User: The target is a bacterial acyl carrier protein: MTVTANETFAADAVAAHLKQFIVDALFIDMEPAEITDDMLLGTDVGVDSLGFAELLAHLEDEYGISVTDGEFVPDNFATVGRIVALVGRKLAG

The starting binder is a nanobody: EVQLVESGGGLVQAGESLRLSCAASGSLASSYFIGWYRQPPGKQREGVAAILSKGRLFYAESVKGRFAISKANAKNTVYLQMNSLRPEDTAVYYCKVLQRGTAYWGQGTQVTVSS

Folding the sequences together gives this model.
Amino acid sequence: MTVTANETFAADAVAAHLKQFIVDALFIDMEPAEITDDMLLGTDVGVDSLGFAELLAHLEDEYGISVTDGEFVPDNFATVGRIVALVGRKLAG
Amino acid sequence: EVQLVESGGGLVQAGESLRLSCAASGSLASSYFIGWYRQPPGKQREGVAAILSKGRLFYAESVKGRFAISKANAKNTVYLQMNSLRPEDTAVYYCKVLQRGTAYWGQGTQVTVSS
């Protein structure tokens, strides 16, 4: 497996950016730093179904990726960590 | 910067329909998310319907099959068609757009559904 420093830096930046977006755009009553990569966005953070649609739209716009209906599923969107992994796969692809 | 003005709200009886409009003062062409939200009395604001930049549509489960979101690009206007209204649909309805990571909201329009 080859993981470059750029992929590692991008993952951390994507995670930080996503946490800020969740707090600011989705009106989550938390500080961005309180959202860990493994917290469940639905139940632990409080993102509703339209909130996940906002996240999807933001990711596609910010990173120029296209997320299919098959990819817009809980396995990929349950946590910040899983979303970051999805973004990394889509950018590599 | 985009300014949004909602209209079309009012008092209706259960089972009736309303069509909300959200007029934008600027272009919606760079909007990658356009949505309707509502705030029922004494409750937090909740999402209702959205259009993403690729035309993908999302609906809250409670309104699916009854509400339809659409937009008219030539008029910089987004619509929410609300059919088969129920008393629990009573709320202030807001439109929202996302452009370049910034959220813009309208001032809201009241919808009241009597039983």

Where do they meet?

Reply: At a largely helical site, where the target's hydrophobic F21, L50, A53 and A57 mix with H58 and acidic E54, E60 and D61, and a loop supplies F27. Numbering is sequential along each chain, with no antibody scheme. All structures and binding effects here are computed, not measured.

User: Summarise the binding consequence of combining Y32R, F33W, L57T and R100Q.

Reply: Enhanced binding is predicted. In CDR1, Y32 lies against target A57, H58 and D61, hydrogen-bonding to H58, whereas R32 forms salt bridges with target E60 and D61. W33 keeps the phenylalanine's contacts with target A53, E54 and A57 and adds L50. Binder positions 57 and 100 make no lasting contact before or after. The pose also shifts, bringing framework Y37 and R45 onto target F27. Charge pairing and broader packing may help, though no mutation is isolated. This candidate becomes the incumbent, the best design so far and the base for further mutations.

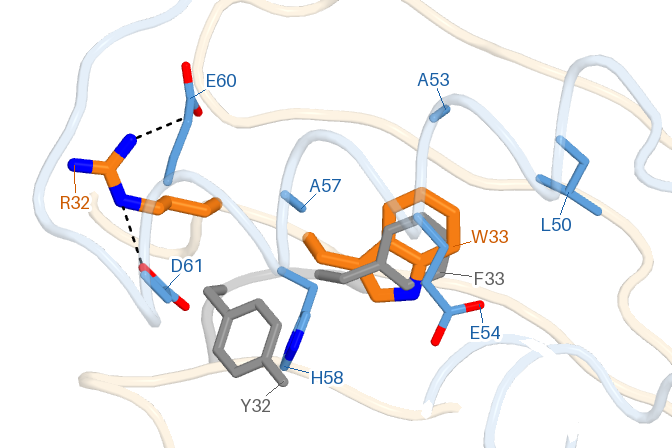
F33W and Y32R, with old side chains gray and new ones orange, beside target L50, A53, E54, A57, E60 and D61 in blue. Each close-up shows one of several predicted models, with close polar atoms joined by dashes; only those that persist from model to model count as bonds in the text.

User: Is binding better after Y59I, or not?

Reply: Not. It's predicted to be worse. Y59 in CDR2 only grazes target S49 and L50, and isoleucine makes no steady contact. Such faint contacts hardly explain the loss.

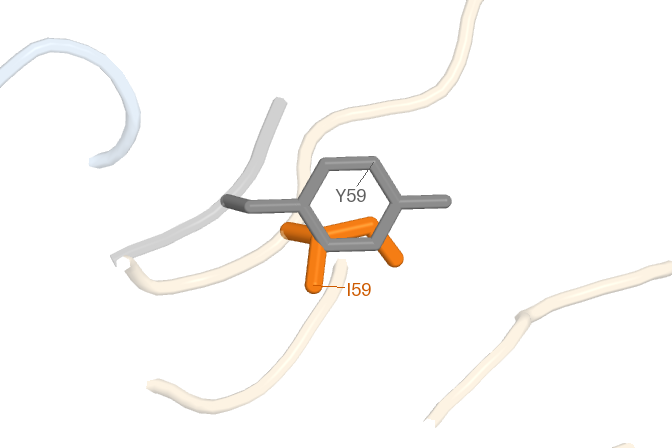
Y59I, with no target residue near enough to draw.

User: Is binding preserved, improved, or reduced following W33L?

Reply: Roughly preserved, in the prediction. Leucine keeps target E54 and A57 but gives up L50 and A53. Binder L52 picks up target A53, perhaps compensating. The incumbent keeps W33.

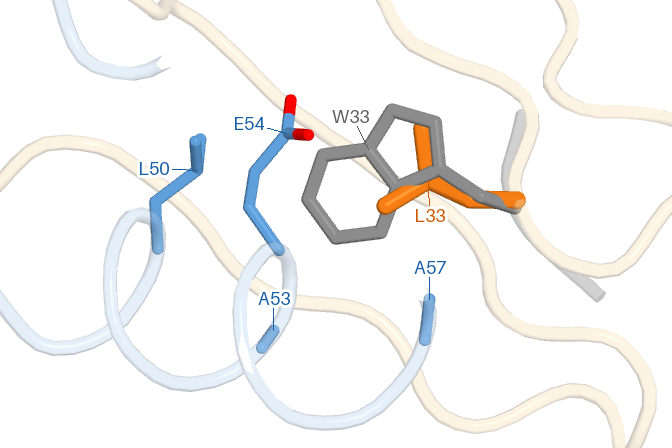
W33L beside target L50, A53, E54 and A57.

User: Any binding penalty from W33Y?

Reply: Essentially none is predicted, and no bonus either. Tyrosine covers target A53, E54 and A57, while binder A50 takes over the contact with target L50. This patch seems to accept several large hydrophobic side chains. W33 stays.

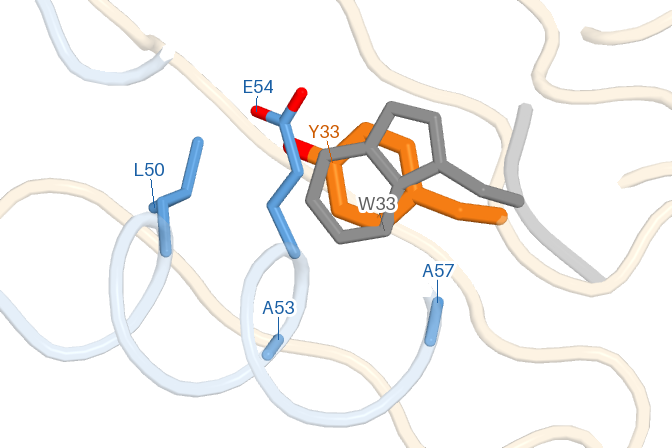
W33Y beside target L50, A53, E54 and A57.

User: Summarise what G101D does to binding.

Reply: It reduces predicted binding. G101 in CDR3 just brushes target D61. Aspartate makes a backbone hydrogen bond there, but brings negative charge near target D61 and E62, and the repulsion probably outweighs the bond.

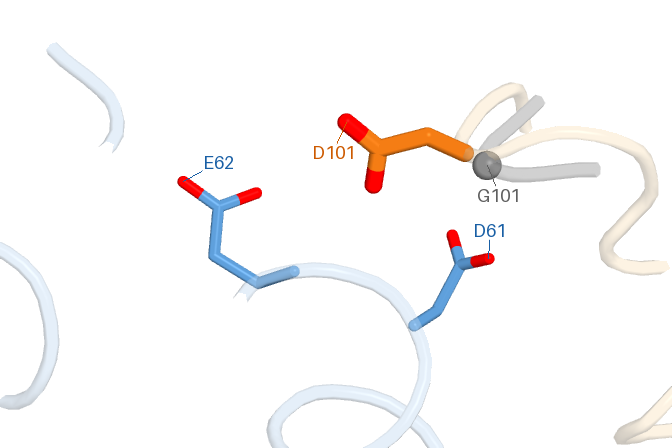
G101D near target D61 and E62.

User: Is binding better after G101F, or not?

Reply: Not. It's computed to be far worse. The ring rests against target D61, which glycine scarcely reaches. A carboxylate is a poor partner for a nonpolar ring, and the loop may need glycine's flexibility.

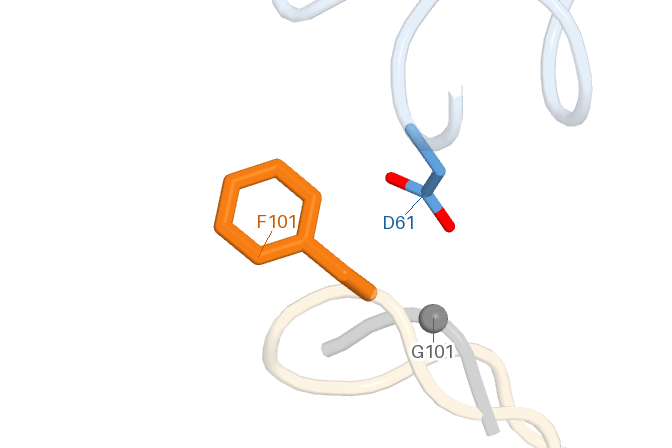
G101F near target D61.

User: Does G101Y preserve, improve, or reduce binding?

Reply: It reduces modelled binding. Tyrosine also lies against target D61, and binder R32 loses its packing with target E60. Bulk seems unwelcome here, and the incumbent keeps glycine.

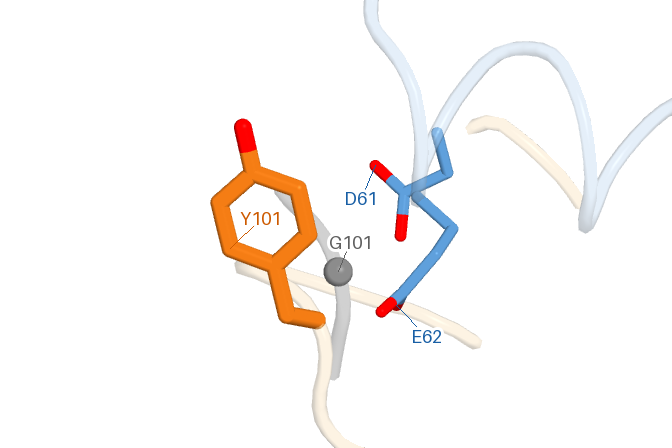
G101Y near target D61 and E62.

User: Any penalty from W33F, F58L, Y59W and L98F together?

Reply: Yes, a large predicted penalty. In the incumbent, W33 and CDR2's F58 share target L50 and A53, Y59 is peripheral, and CDR3's L98 meets target D61. The candidate cannot be placed reliably on the target, so its contacts are unknown and no single mutation can be blamed.

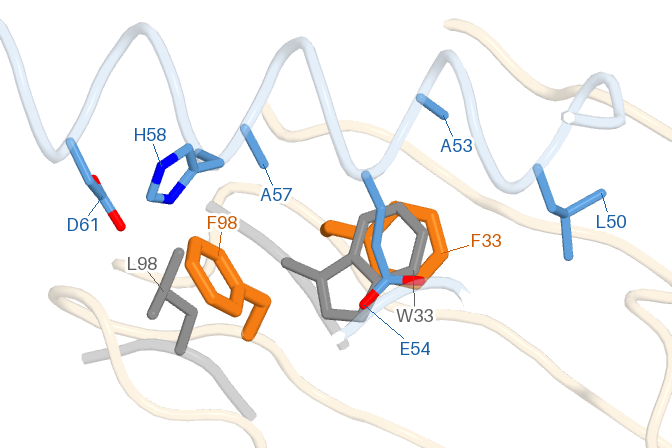
W33F and L98F with target L50, A53, E54, A57, H58 and D61.

User: Summarise the consequence of R56F, F58I, K96L and G101A.

Reply: Greatly reduced binding is predicted, with no trustworthy pose. The mutations remove K96's salt bridge to target E54, the F58 ring that meets target L50, A53 and F72, an arginine near target D69, and the CDR3 glycine. Any of these could matter.

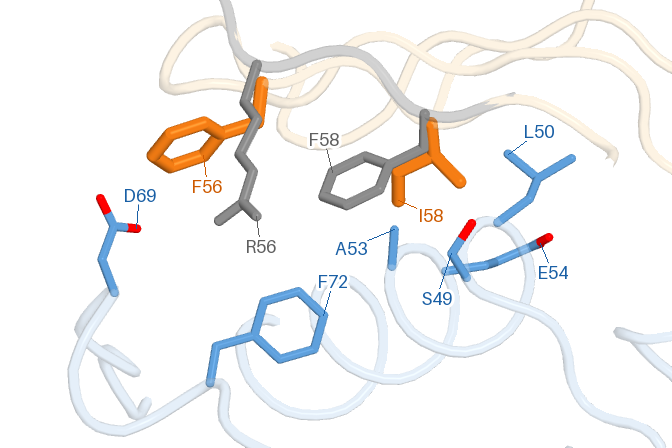
F58I and R56F laid onto the incumbent's pose, near target L50, A53, D69 and F72.

User: Is binding better after K96R, or not?

Reply: Not. The prediction is worse. Both side chains form a salt bridge from CDR3 to target E54, so the contacts don't explain it. Arginine's broader tip may fit less comfortably.

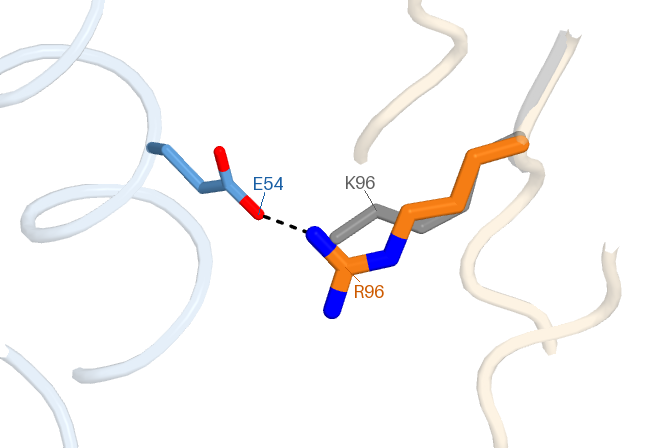
K96R beside target E54.

User: Is binding preserved, improved, or reduced following A103Y?

Reply: Greatly improved, by prediction. Alanine at this CDR3 position has no stable contact, while tyrosine packs against target F21 and hydrogen-bonds to target H58. A ring with a hydroxyl plausibly suits these neighbouring nonpolar and polar partners. This candidate is the new incumbent.

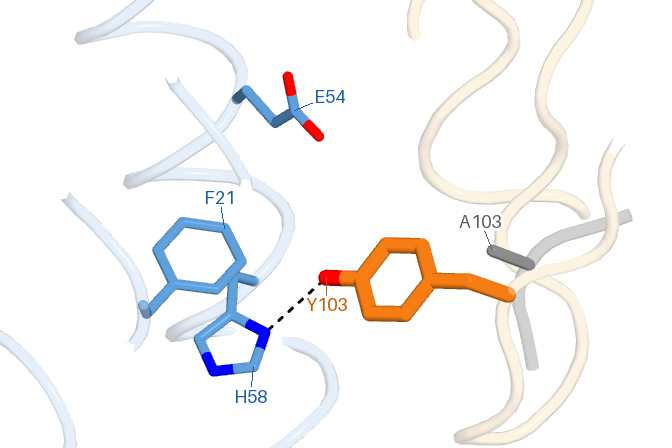
A103Y with target F21, E54 and H58.

User: Any penalty from G101D on this incumbent?

Reply: Yes, a predicted penalty. Glycine now makes the backbone hydrogen bond to target D61 itself. Aspartate retains it but adds like charge near target D61 and E62, and binder Y103 loses its bond to target H58.

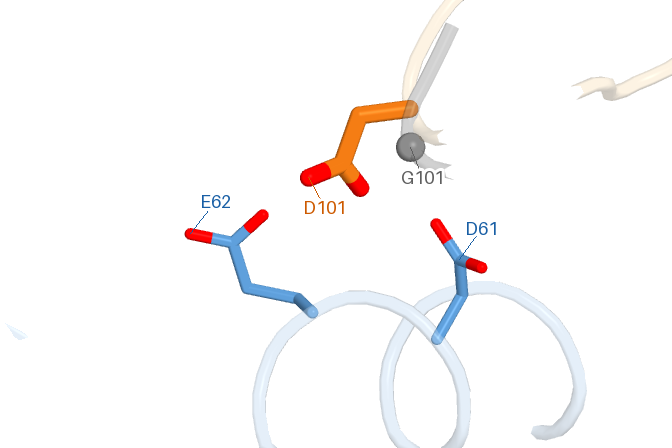
G101D beside target D61 and E62.

User: Summarise the binding consequence of A50Y.

Reply: Much weaker binding is expected. A50 in CDR2 lightly touches target L50, and with tyrosine no dependable pose emerges. There may be no room for a ring.

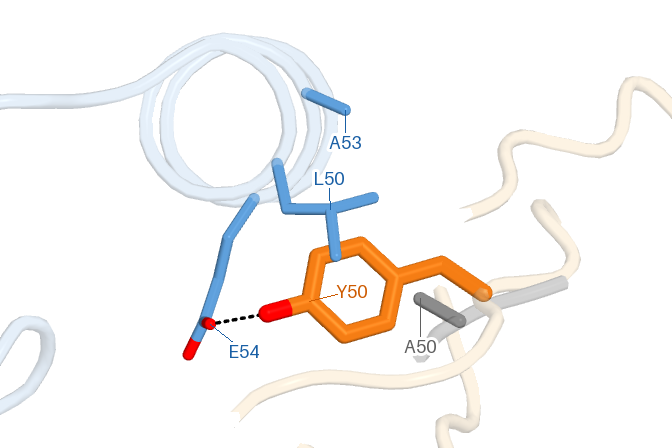
A50Y near target L50, A53 and E54.

User: Is binding better after R32W, F58L, K96Y and L98S, or not?

Reply: Not. It's predicted to be far worse, and the binder's placement is uncertain. The charges that pair with target E54, E60 and D61 are gone, and the side chains at binder positions 58 and 98 shrink. Lost charge pairing is a plausible cause, but inseparable from the packing changes.

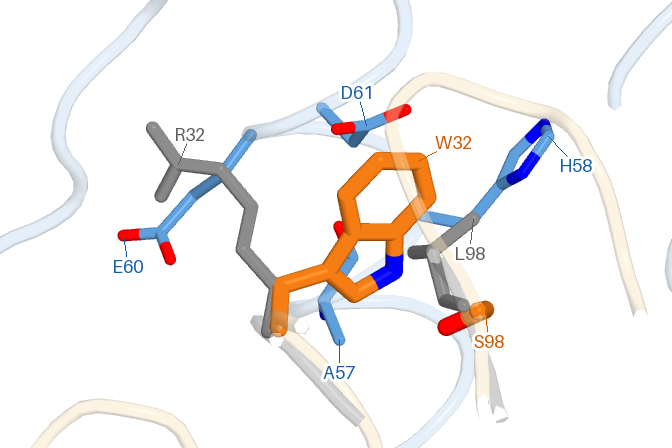
R32W and L98S laid onto the incumbent's pose, near target A57, H58, E60 and D61.

User: Does Y103V preserve, improve, or reduce binding?

Reply: It sharply reduces predicted binding. Valine loses both the packing with target F21 and the hydrogen bond to target H58. Like alanine, it appears too short to reach them.

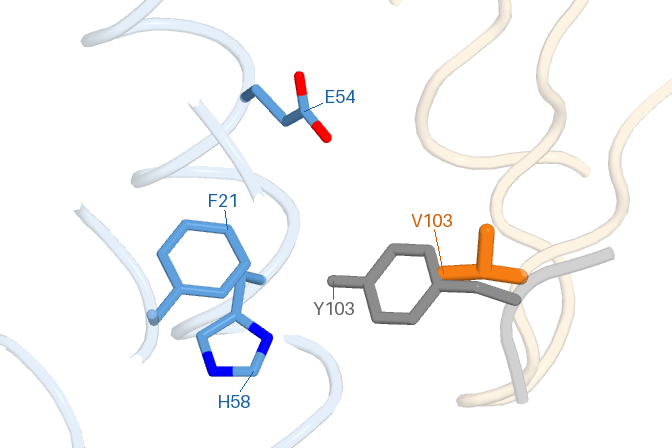
Y103V with target F21, E54 and H58.

User: Any penalty from R32Q, Y59V, L98I and Y103F?

Reply: Yes, a heavy one is predicted. Q32 touches target D61 but forms no salt bridges. F103 packs against target F21 and A25, without the bond to H58. I98 moves from target D61 to E54, V59 stays marginal, and G101 loses its backbone bond to target D61. The lost polar interactions may explain the result, though their shares are unknown.

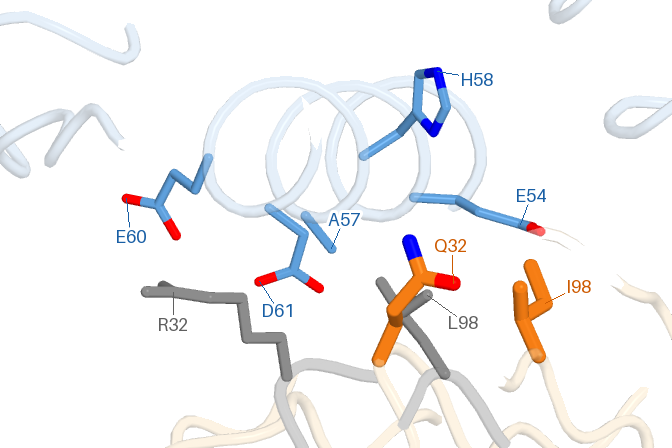
R32Q and L98I with target E54, A57, H58, E60 and D61.

User: Summarise what L52D does to binding.

Reply: It enhances predicted binding. L52 in CDR2 only skims target A53 and L56, and aspartate holds no steady contact. Elsewhere, binder K54 gains a salt bridge to target D69, while R32 loses its bridge to target E60 and F58 leaves target F72. The benefit may be indirect, through how CDR2 sits. This candidate becomes the incumbent.

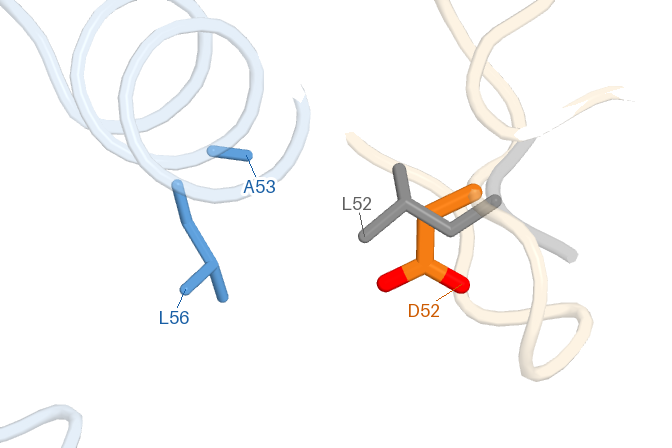
L52D near target A53 and L56.

User: Is binding better after R32Y, W33F, Q100R and Y103S, or not?

Reply: Not. It's modelled as far worse. Y32 lies against target A57, H58 and D61 without a salt bridge, F33 misses target L50, and S103 loses target H58. Binder position 100 only grazes target D61 either way. Binder K54 also trades target D69 for E60 and S66. Losing Y103 probably contributes, given the valine result.

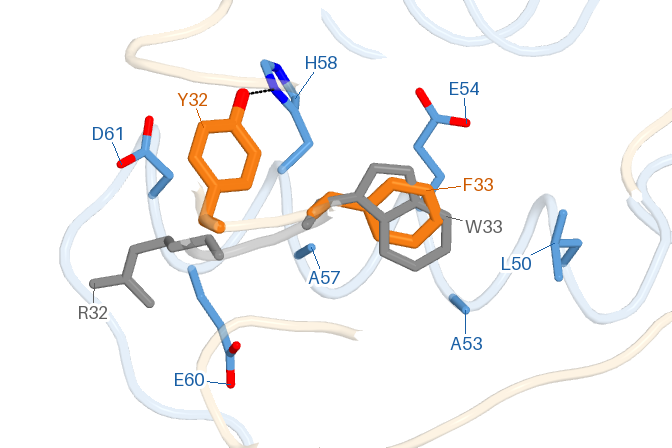
W33F and R32Y with target L50, A53, E54, A57, H58, E60 and D61.

User: Which design is best overall?

Reply: The one carrying Y32R, F33W, L52D, L57T, R100Q and A103Y. It is predicted to bind far better than the start, with a confidently modelled interface.

Its sequence is: EVQLVESGGGLVQAGESLRLSCAASGSLASSRWIGWYRQPPGKQREGVAAIDSKGRTFYAESVKGRFAISKANAKNTVYLQMNSLRPEDTAVYYCKVLQQGTYYWGQGTQVTVSS

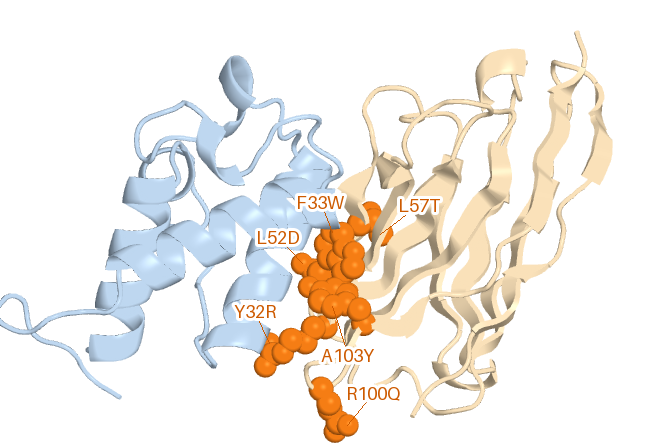
The whole final complex, with the target pale blue, the binder pale orange and side chains that differ from the start as orange spheres.

User: What does this target want from a binder?

Reply: The predictions favor positive charges facing its acidic residues: binder R32 at target D61, K54 and R56 at target D69, and K96 at target E54, where lysine does better than arginine.

They also favor hydrophobic cover. Binder W33 and F58 lie over target L50 and A53, with leucine or tyrosine about as good at 33, while framework Y37, Q44, R45 and W105 surround target F27. The clearest single gain is tyrosine at binder position 103, long enough to reach target H58 and able to hydrogen-bond to it.

Among binder positions with little side-chain contact, they prefer aspartate to leucine at 52 and tyrosine to isoleucine at 59. They argue against a large ring at 50, bulk or negative charge in place of G101, short side chains at 103, and combinations that strip away salt bridges and aromatic packing together.